Target sequence, a bacterial HTH arsR-type domain-containing protein (possibly one domain of it): MIHKALSNKTRSDIMTWLKHPEDHFDEKPYLDQGLSFRTGICVGDIQAKSGLAQSVISSYLLTMQKAGLLESERIGKWTYYRRNEKQIKAFADYVQHQL

Starting design, an antibody Fv: VH: QVQLQESGAELVRPGASVKLSCKASGYDLIYQRFNWVKQRPGQGLEWIGNISLYKGEINYNQKFKDKATLTVDKSSNTAYIQLSSPTSEDSAVYYCTRIYAMRFYWGQGTTLTVSA VL: DIQLTQSPALMSASPGEKVTMTCSASSSVQFFYWYQQKPRSSPKPWIYLADELLSGVPARFSGSGSGTSYSLTISSMEAEDAATYYCQQYSGGLMTFGGGTKLELK

Predicted complex (target, then binder):
């Protein structure tokens, strides 16, 4: 599941963007709404940065969430995605200690 | 839960500086933005300005730019409004309000009376 | 600054009547809100994001609109609905209120 979710360049790019969102997105609109980058990045901003169709980005984000790489949260009419840091760390720890 | 605790009612003389407070608790305290709203008896709501707890960014309604000074204390999650040279026109209820997840949460209001 | 104009400033309705009040913005608004206020009380959040009712708000209330034109509707007036209603916009971190519509029971 994880290797398949990361086999696409755009999906890999999304993981990079969400790791350090301050380097890729503007936080002011989030803070103005009583959110932050800790909430995650909205689907619209991810789509805009990718330059791909909304349906393509939605499919990628769902695949990455099902693989355990992302978490989502719906607030108002918008959906926000962030890295599932607990799951990612657990996988990294397993690889380090078993290899 | 988002909660706002405002300072109590104040009675001041004209010209005496006054400072009202609003302490926040609940979600994501580090990133919150506090708004201050004035309402005179029998009148509507006026936005005074806001201040960001995170970066100290301040926005003022131009009408209040020379009247109000907004500050924050990160360590206590408290926002302040200081009113310079109060007159009877500054007698009002002052509300603090903040946005969380696109919803506004309001304090109970602090009544300021500037004695004539 | 985005200016909000509420209409009418004052209106009356009998029990059971449909009530509609409006709020016009001088330019397009990002986020829009309604408040109910009764005498000697703080404003109560009533509708957020133009059309989402706050918890405890009766289903007879609805909000609609986009851009520069917004409305609040009560499908069937009840005595407890007599209050002053304020519209509010929030765009780019800046807030503005309308002048209010006072709704009285006829």
């Amino acid at each position: 599941m994880i290797h398949k979710a990361l086999s696409n360049k755009t999906r890999s790019d999304i993981m990079t963007w969400l790791k350090h969102p301050e380097d890729h997105f503007d936080e002011k609109p989030y803070l103005d709404q009583g959110l932050s980058f800790r909430t995650g990045i909205c689907v619209g901003d991810i789509q805009a940065k990718s330059g791909l169709a909304q349906s393509v980005i939605s499919s990628y984000l769902l695949t990455m969430q099902k693989a355990g790489l992302l978490e989502s949260e719906r607030i108002g009419k918008w959906t926000y995605y962030r890295r599932n840091e607990k799951q990612i760390k657990a996988f990294a720890d397993y690889v380090q200690h078993q290899l | 839960q988002v909660q706002l605790q405002e300072s109590g009612a104040e009675l001041v003389r004209p010209g005496a500086s006054v400072k009202l407070s609003c302490k926040a608790s609940g979600y994501d305290l580090i990133y919150q933005r506090f708004n201050w709203v004035k309402q005179r008896p029998g009148q509507g709501l006026e936005w005074i300005g806001n201040i960001s707890l995170y970066k100290g960014e301040i926005n003022y309604n131009q009408k209040f730019k020379d009247k109000a000074t907004l500050t924050v204390d990160k360590s206590s999650n408290t926002a302040y409004i200081q009113l310079s040279s109060p007159t009877s026109e500054d007698s009002a209820v002052y509300y603090c309000t903040r946005i969380y997840a696109m919803r506004f949460y309001w304090g109970q209001g602090t009544t300021l009376t500037v004695s004539a | 600054d985005i200016q909000l104009t509420q209409s009418p400033a004052l209106m009356s309705a009998s029990p059971g009547e449909k009530v509609t009040m409006t709020c016009s913005a001088s330019s397009s608004v990002q986020f829009f809100y309604w408040y109910q206020q009764k005498p000697r009380s703080s404003p109560k959040p009533w509708i957020y994001l133009a059309d989402e009712l706050l918890s405890g708000v009766p289903a007879r209330f609805s909000g609609s609109g986009s851009g520069t034109s917004y409305s609040l509707t009560i499908s069937s007036m009840e005595a407890e609905d007599a209050a002053t209603y304020y519209c509010q916009q929030y765009s780019g971190g800046l807030m503005t209120f309308g002048g209010g519509t006072k709704l009285e029971l006829k």

The site on the target spans helix residues E27, K28, L31, D32, Q33 and R38, strand residues E73, I75, W78 and Y80, and loop residues G34, L35, G76 and K77. Antibody residues are marked heavy-chain or light-chain and numbered sequentially along each chain. All structures and changes in binding here come from computation, not from measurement.

## Candidate 1

What does light-chain G92L, in CDR-L3, do to the starting design?

Prediction: Affinity stays about level. Glycine grazes target K28 and D32, and leucine only grazes D32, so the added bulk finds little to rest against.

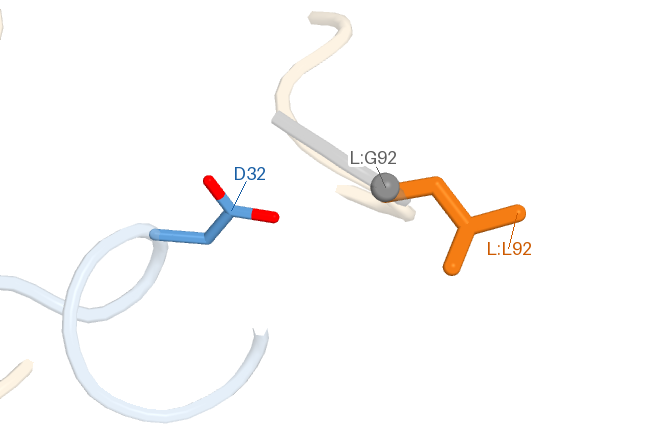
Light-chain G92L beside target D32, with the old side chain gray, the new one orange and target residues blue. Here and below, any dashes link polar atoms that lie close in one sampled model; the text goes by what most predictions agree on, which may be fewer bonds.

## Candidate 2

How do light-chain L49M and D51S, both in CDR-L2, fare together?

Prediction: The candidate scores far below the starting design. Light-chain L49 lightly touched target G76, K77 and W78, while D51 formed a salt bridge with K77. Serine cannot supply that charge, a plausible cost, but the new complex cannot be modelled reliably and neither change is isolated.

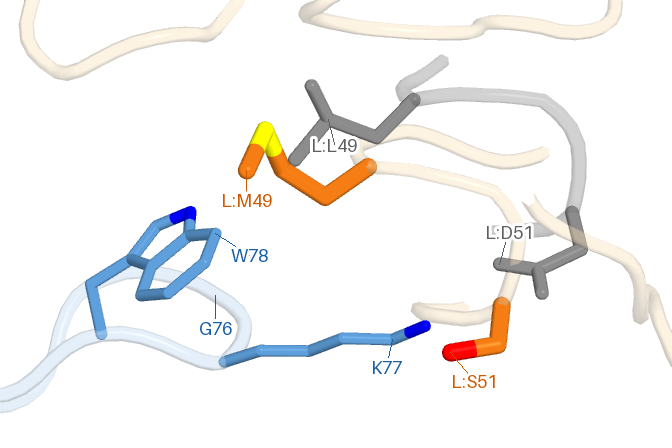
Light-chain L49M and D51S with target G76, K77 and W78.

## Candidate 3

What about an acidic side chain, light-chain G92E?

Prediction: The modelled interaction is essentially unchanged. Glutamate skims target D32 and forms no salt bridge with K28. This position seems too peripheral for charge or bulk to matter much.

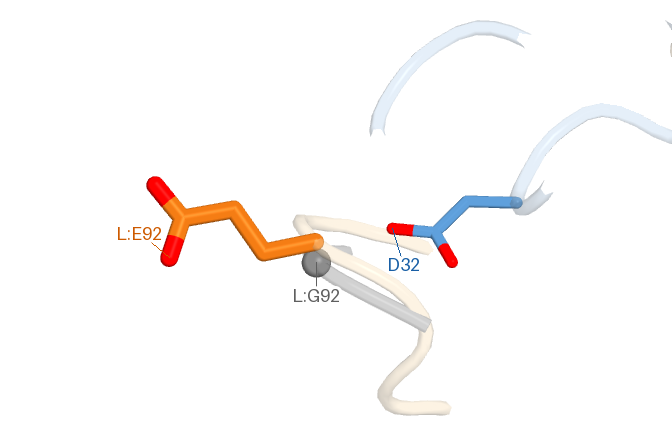
Light-chain G92E beside target D32.

## Candidate 4

What follows from heavy-chain K55Y in CDR-H2 with light-chain G93P in CDR-L3?

Prediction: Predicted affinity increases, and both changes are kept. The lysine had no lasting contact, whereas tyrosine lies against target K28 and L31 and hydrogen-bonds to the K28 backbone. Proline gives up glycine's faint touch on target D32. The contacts point to the tyrosine, but proline may contribute by stiffening its loop.

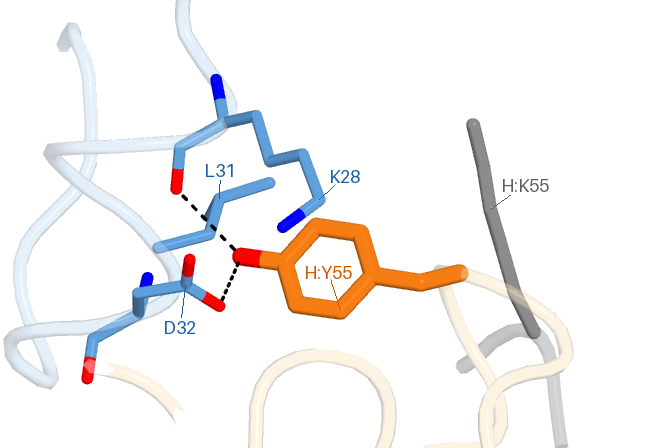
Heavy-chain K55Y with target K28, L31 and D32, the old binder overlaid on the new pose.

## Candidate 5

How does light-chain F31P, in CDR-L1, compare with the best design so far?

Prediction: It is expected to be a weaker binder. Phenylalanine rests on target Q33 and W78, while proline reaches only Q33. Heavy-chain M102 picks up target L35, apparently too little to replace a broad ring against the tryptophan.

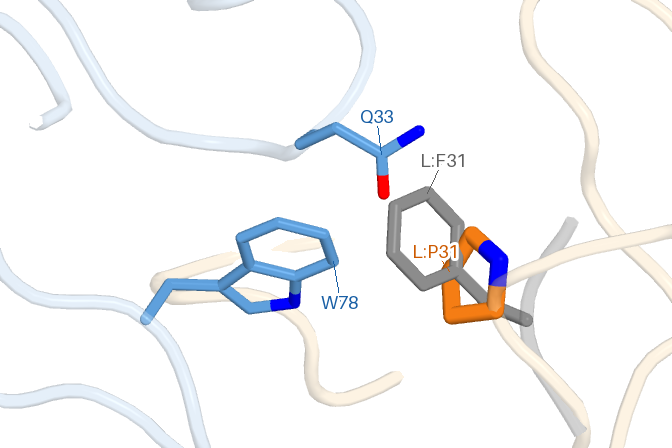
Light-chain F31P with target Q33 and W78.

## Candidate 6

What is the effect of light-chain E52M in CDR-L2?

Prediction: The modelled interaction gets stronger, and the change is carried forward. Glutamate lay against target G76, and methionine covers both G76 and K77. Light-chain L49 now packs against G76 and makes a backbone hydrogen bond to K77, while heavy-chain A101 gains one to target Q33. A flexible nonpolar side chain probably lets the two loops settle closer.

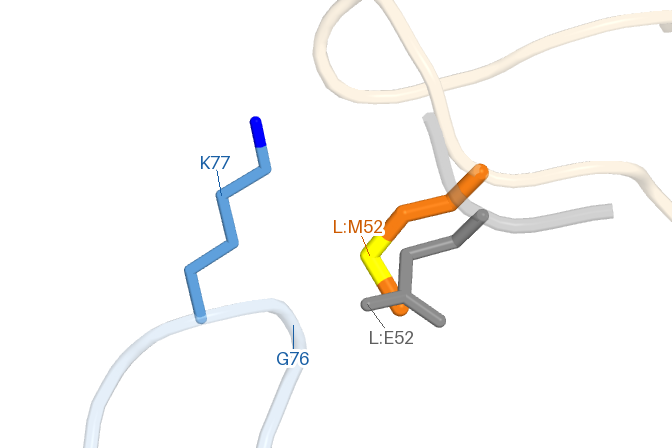
Light-chain E52M with target G76 and K77.

## Candidate 7

Does heavy-chain Y31N, in CDR-H1, alter binding?

Prediction: It scores about level with the best design so far, which stays in place. Tyrosine touches target L31 and S36, and asparagine keeps only L31. The ring's extra reach appears to count for little.

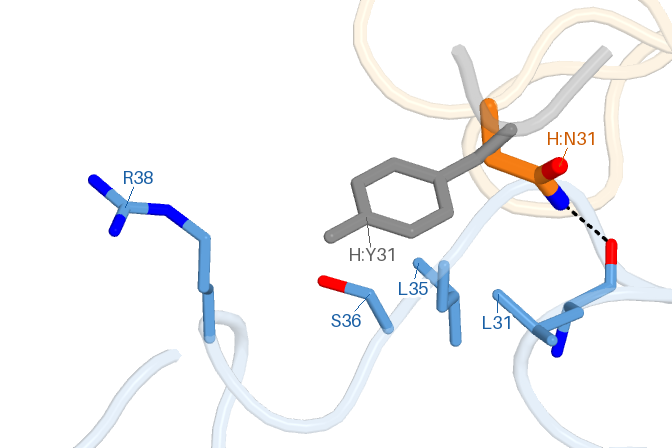
Heavy-chain Y31N with target L31, L35, S36 and R38.

## Candidate 8

What happens with heavy-chain M102L in CDR-H3?

Prediction: The change is expected to help, and it joins the best design so far. Leucine retains methionine's backbone hydrogen bond with target Q33 and its packing on Q33 and W78, but loses I75 and Y80. Heavy-chain Y55 also loses its hydrogen bond to target K28. The contacts do not explain the gain, though a less flexible side chain may cost less to hold in place.

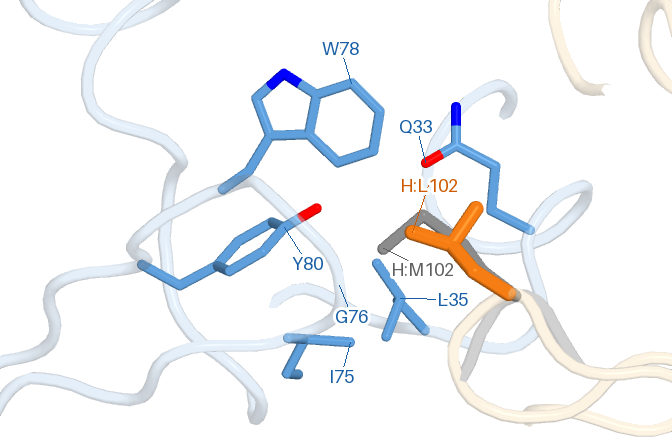
Heavy-chain M102L with target Q33, L35, I75, G76, W78 and Y80.

## Candidate 9

How does heavy-chain I99P in CDR-H3 fare alongside light-chain L49I?

Prediction: Predicted affinity decreases sharply. Proline still touches target Q33, and heavy-chain L102 gains I75. Light-chain I49 keeps target G76 and the backbone bond to K77, but trades packing on W78 for K77, which light-chain M52 no longer covers. Lost tryptophan contact or a proline-strained CDR-H3 could be responsible, and the pairing cannot separate them.

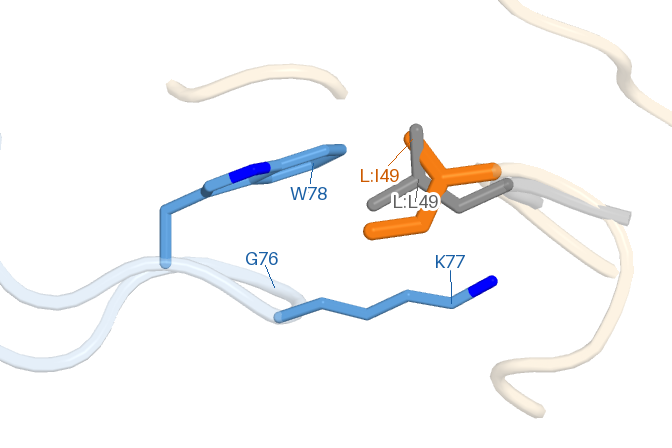
Light-chain L49I with target G76, K77 and W78.

## Candidate 10

What comes of combining heavy-chain Y55L and light-chain L49P?

Prediction: The modelled interaction gets much weaker. Heavy-chain L55 meets target K28 and L31 as tyrosine did. Light-chain P49 retains W78 but loses G76 and the backbone bond to K77. Light-chain D51 and M52 also let go of K77, despite new packing by light-chain A50 on K77 and heavy-chain A101 on I75. This suggests that proline distorts CDR-L2, although neither change is tested alone.

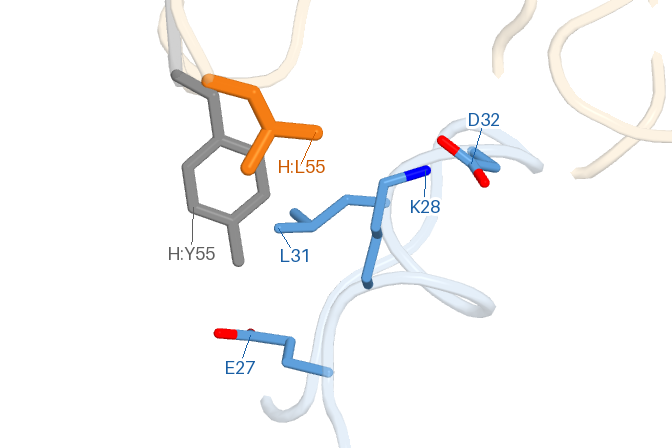
Heavy-chain Y55L with target E27, K28, L31 and D32.

## Candidate 11

Where do heavy-chain R33S, in CDR-H1, and heavy-chain I99L leave the design?

Prediction: It is expected to be a far weaker binder. Arginine formed a salt bridge with target D32, despite lying near the positive K28, and serine holds no lasting contact. Leucine touches target Q33 just as isoleucine did. The missing salt bridge is the likelier cause, but the leucine may share in the loss.

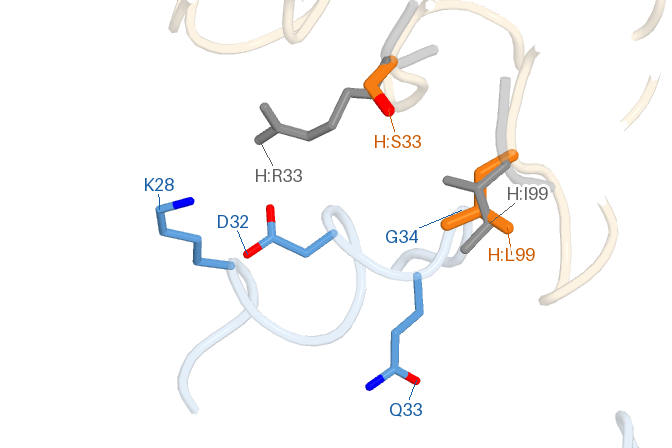
Heavy-chain I99L and R33S with target K28, D32, Q33 and G34.

## Candidate 12

What does heavy-chain A101K do in CDR-H3?

Prediction: The candidate scores above the best design so far and replaces it. Alanine made backbone hydrogen bonds with target Q33 and G34. Lysine keeps the G34 bond, lies along L35 and I75, and forms a salt bridge with E73. Its hydrocarbon stem and positive tip seem well matched to a nonpolar patch with an acid at its edge.

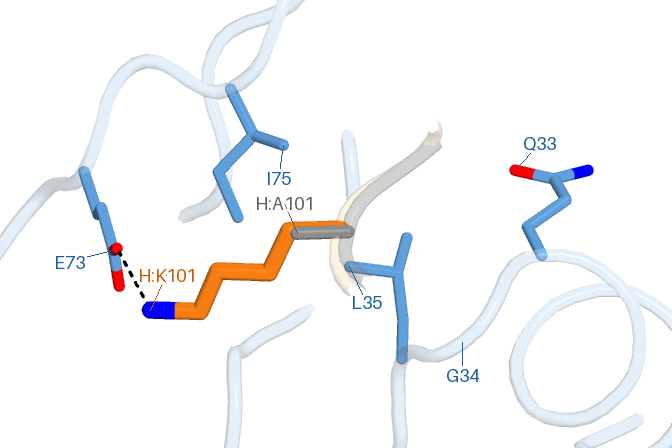
Heavy-chain A101K with target Q33, G34, L35, E73 and I75.

## Candidate 13

What if heavy-chain K101A and light-chain M52E restore the starting residues at those positions?

Prediction: The pair is expected to hurt greatly. Alanine keeps target G34 and I75 but loses L35 and the E73 salt bridge. Glutamate makes no stable contact, light-chain L49 loses G76 and its bond to K77, and light-chain D51 loses its salt bridge. This agrees with the separate gains in candidates 6 and 12.

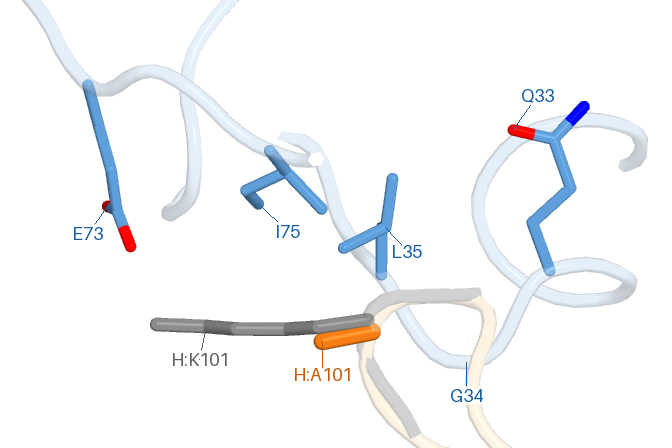
Heavy-chain K101A with target Q33, G34, L35, E73 and I75.

## Candidate 14

How does heavy-chain I99D fare?

Prediction: Predicted affinity decreases steeply. Aspartate exchanges isoleucine's packing on target Q33 for a hydrogen bond to the G34 backbone, and heavy-chain L102 gains I75. Those contacts probably cannot repay the cost of drawing a charge out of water without an opposite charge to meet it.

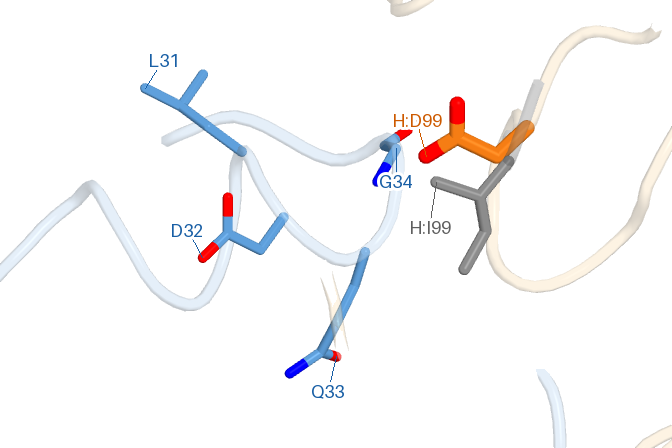
Heavy-chain I99D with target L31, D32, Q33 and G34.

## Candidate 15

What is the result of heavy-chain I58T in CDR-H2?

Prediction: The change is expected to be roughly neutral and is not kept. Neither residue holds on to the target. Heavy-chain Y54 loses target L31, heavy-chain Y55 loses K28 and L31, and light-chain P93 gains D32. Packing on this side of the site can apparently shift at little cost.

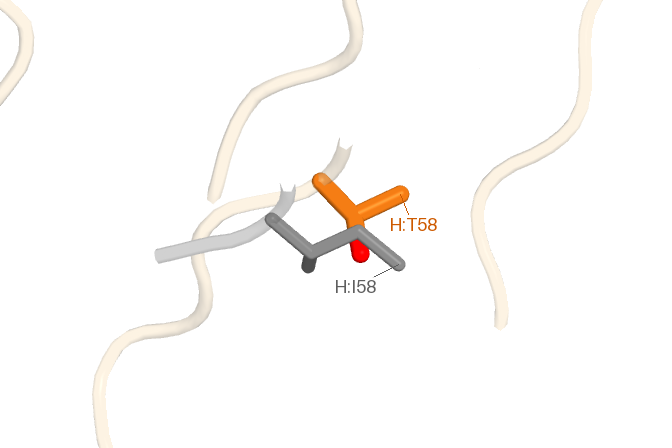
Heavy-chain I58T, with no target residue near enough to draw.

## Candidate 16

What does heavy-chain Y31N do now that heavy-chain L102 and K101 are present?

Prediction: Once again, predicted affinity hardly moves. Both tyrosine and asparagine touch target L31, so an aromatic ring seems unnecessary here.

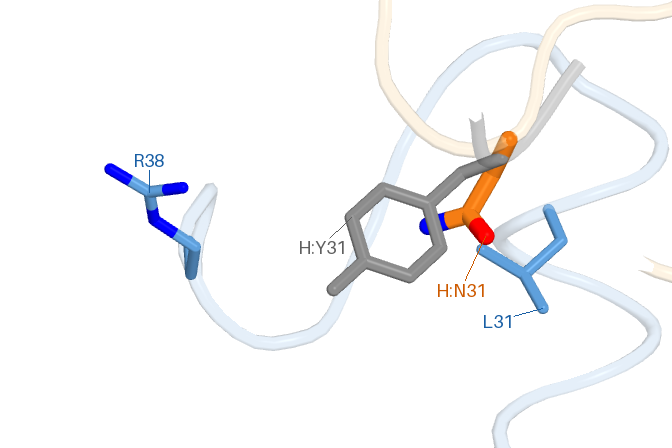
Heavy-chain Y31N with target L31 and R38.

## Candidate 17

And a positive charge at that position, heavy-chain Y31R?

Prediction: The modelled interaction is about as strong as before, so tyrosine stays. Arginine swaps packing on target L31 for a salt bridge with E27. The two may be of similar worth, since salt bridges exposed to water often add little.

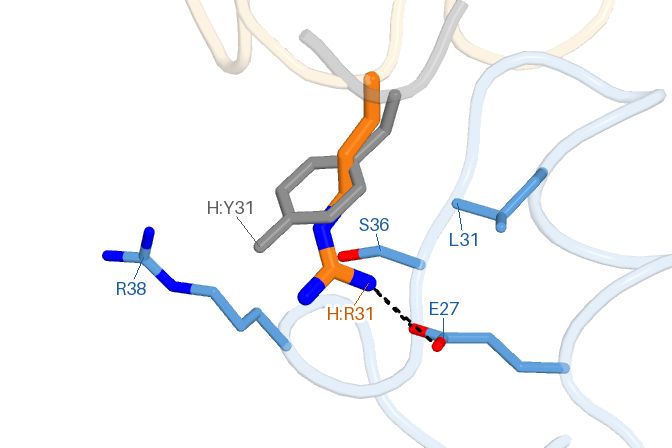
Heavy-chain Y31R with target E27, L31, S36 and R38.

## Candidate 18

How do heavy-chain Y100H, in CDR-H3, and light-chain F31Y perform together?

Prediction: The candidate scores below the best design so far. Histidine, like the tyrosine it replaces, only brushes target Q33 and G34. Light-chain Y31 keeps phenylalanine's packing on Q33 and W78 and adds a hydrogen bond to Q33. These contacts do not account for the decline, and either change could cause it.

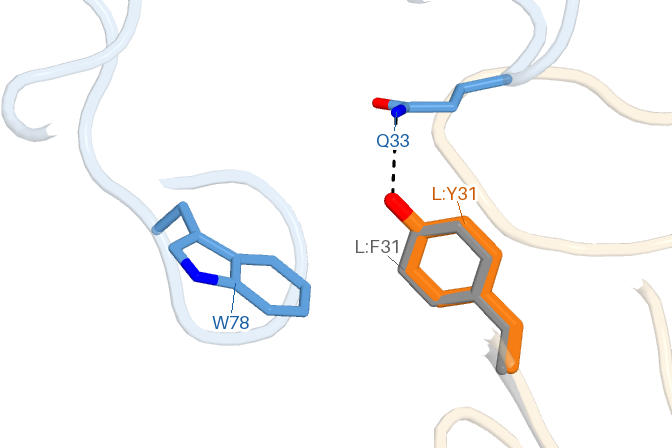
Light-chain F31Y with target Q33 and W78.

## The best design and what the target favors

Candidate 12 is the best overall, carrying heavy-chain K55Y, A101K and M102L with light-chain E52M and G93P. Its interface is modelled with confidence, and it is expected to be a far stronger binder than the starting design.

Final design: VH: QVQLQESGAELVRPGASVKLSCKASGYDLIYQRFNWVKQRPGQGLEWIGNISLYYGEINYNQKFKDKATLTVDKSSNTAYIQLSSPTSEDSAVYYCTRIYKLRFYWGQGTTLTVSA VL: DIQLTQSPALMSASPGEKVTMTCSASSSVQFFYWYQQKPRSSPKPWIYLADMLLSGVPARFSGSGSGTSYSLTISSMEAEDAATYYCQQYSGPLMTFGGGTKLELK

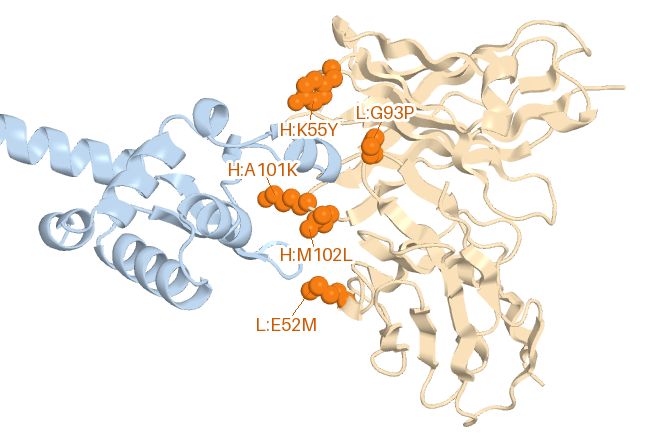
The whole final complex, with the target pale blue, the binder pale orange and side chains that differ from the start as orange spheres.

The predictions favor nonpolar side chains around target Q33 and W78: heavy-chain I99 and L102, and an aromatic ring at light-chain F31. They favor a long, positive side chain at heavy-chain 101 to cross target L35 and I75 and reach E73, with the CDR-H3 backbone bonded to Q33 and G34. At the target's G76–K77 loop, they favor light-chain L49 and M52 for packing and D51 for charge pairing.

Along the helix, the favored design pairs heavy-chain R33 with target D32, E57 with K28 and D28 with R38, and sets light-chain Y90 against D32, though none of these is tested alone. Heavy-chain Y55 covers target K28 and L31, but that packing appears less essential. Heavy-chain 31 and 58 and light-chain 92 tolerate the changes tried.

The predictions argue against aspartate at heavy-chain 99, proline at light-chain 31 and glutamate at light-chain 52. Less certainly, because the evidence comes from paired changes, they discourage removing the charge of heavy-chain R33 or light-chain D51 and replacing light-chain L49 or heavy-chain I99 even with similar residues.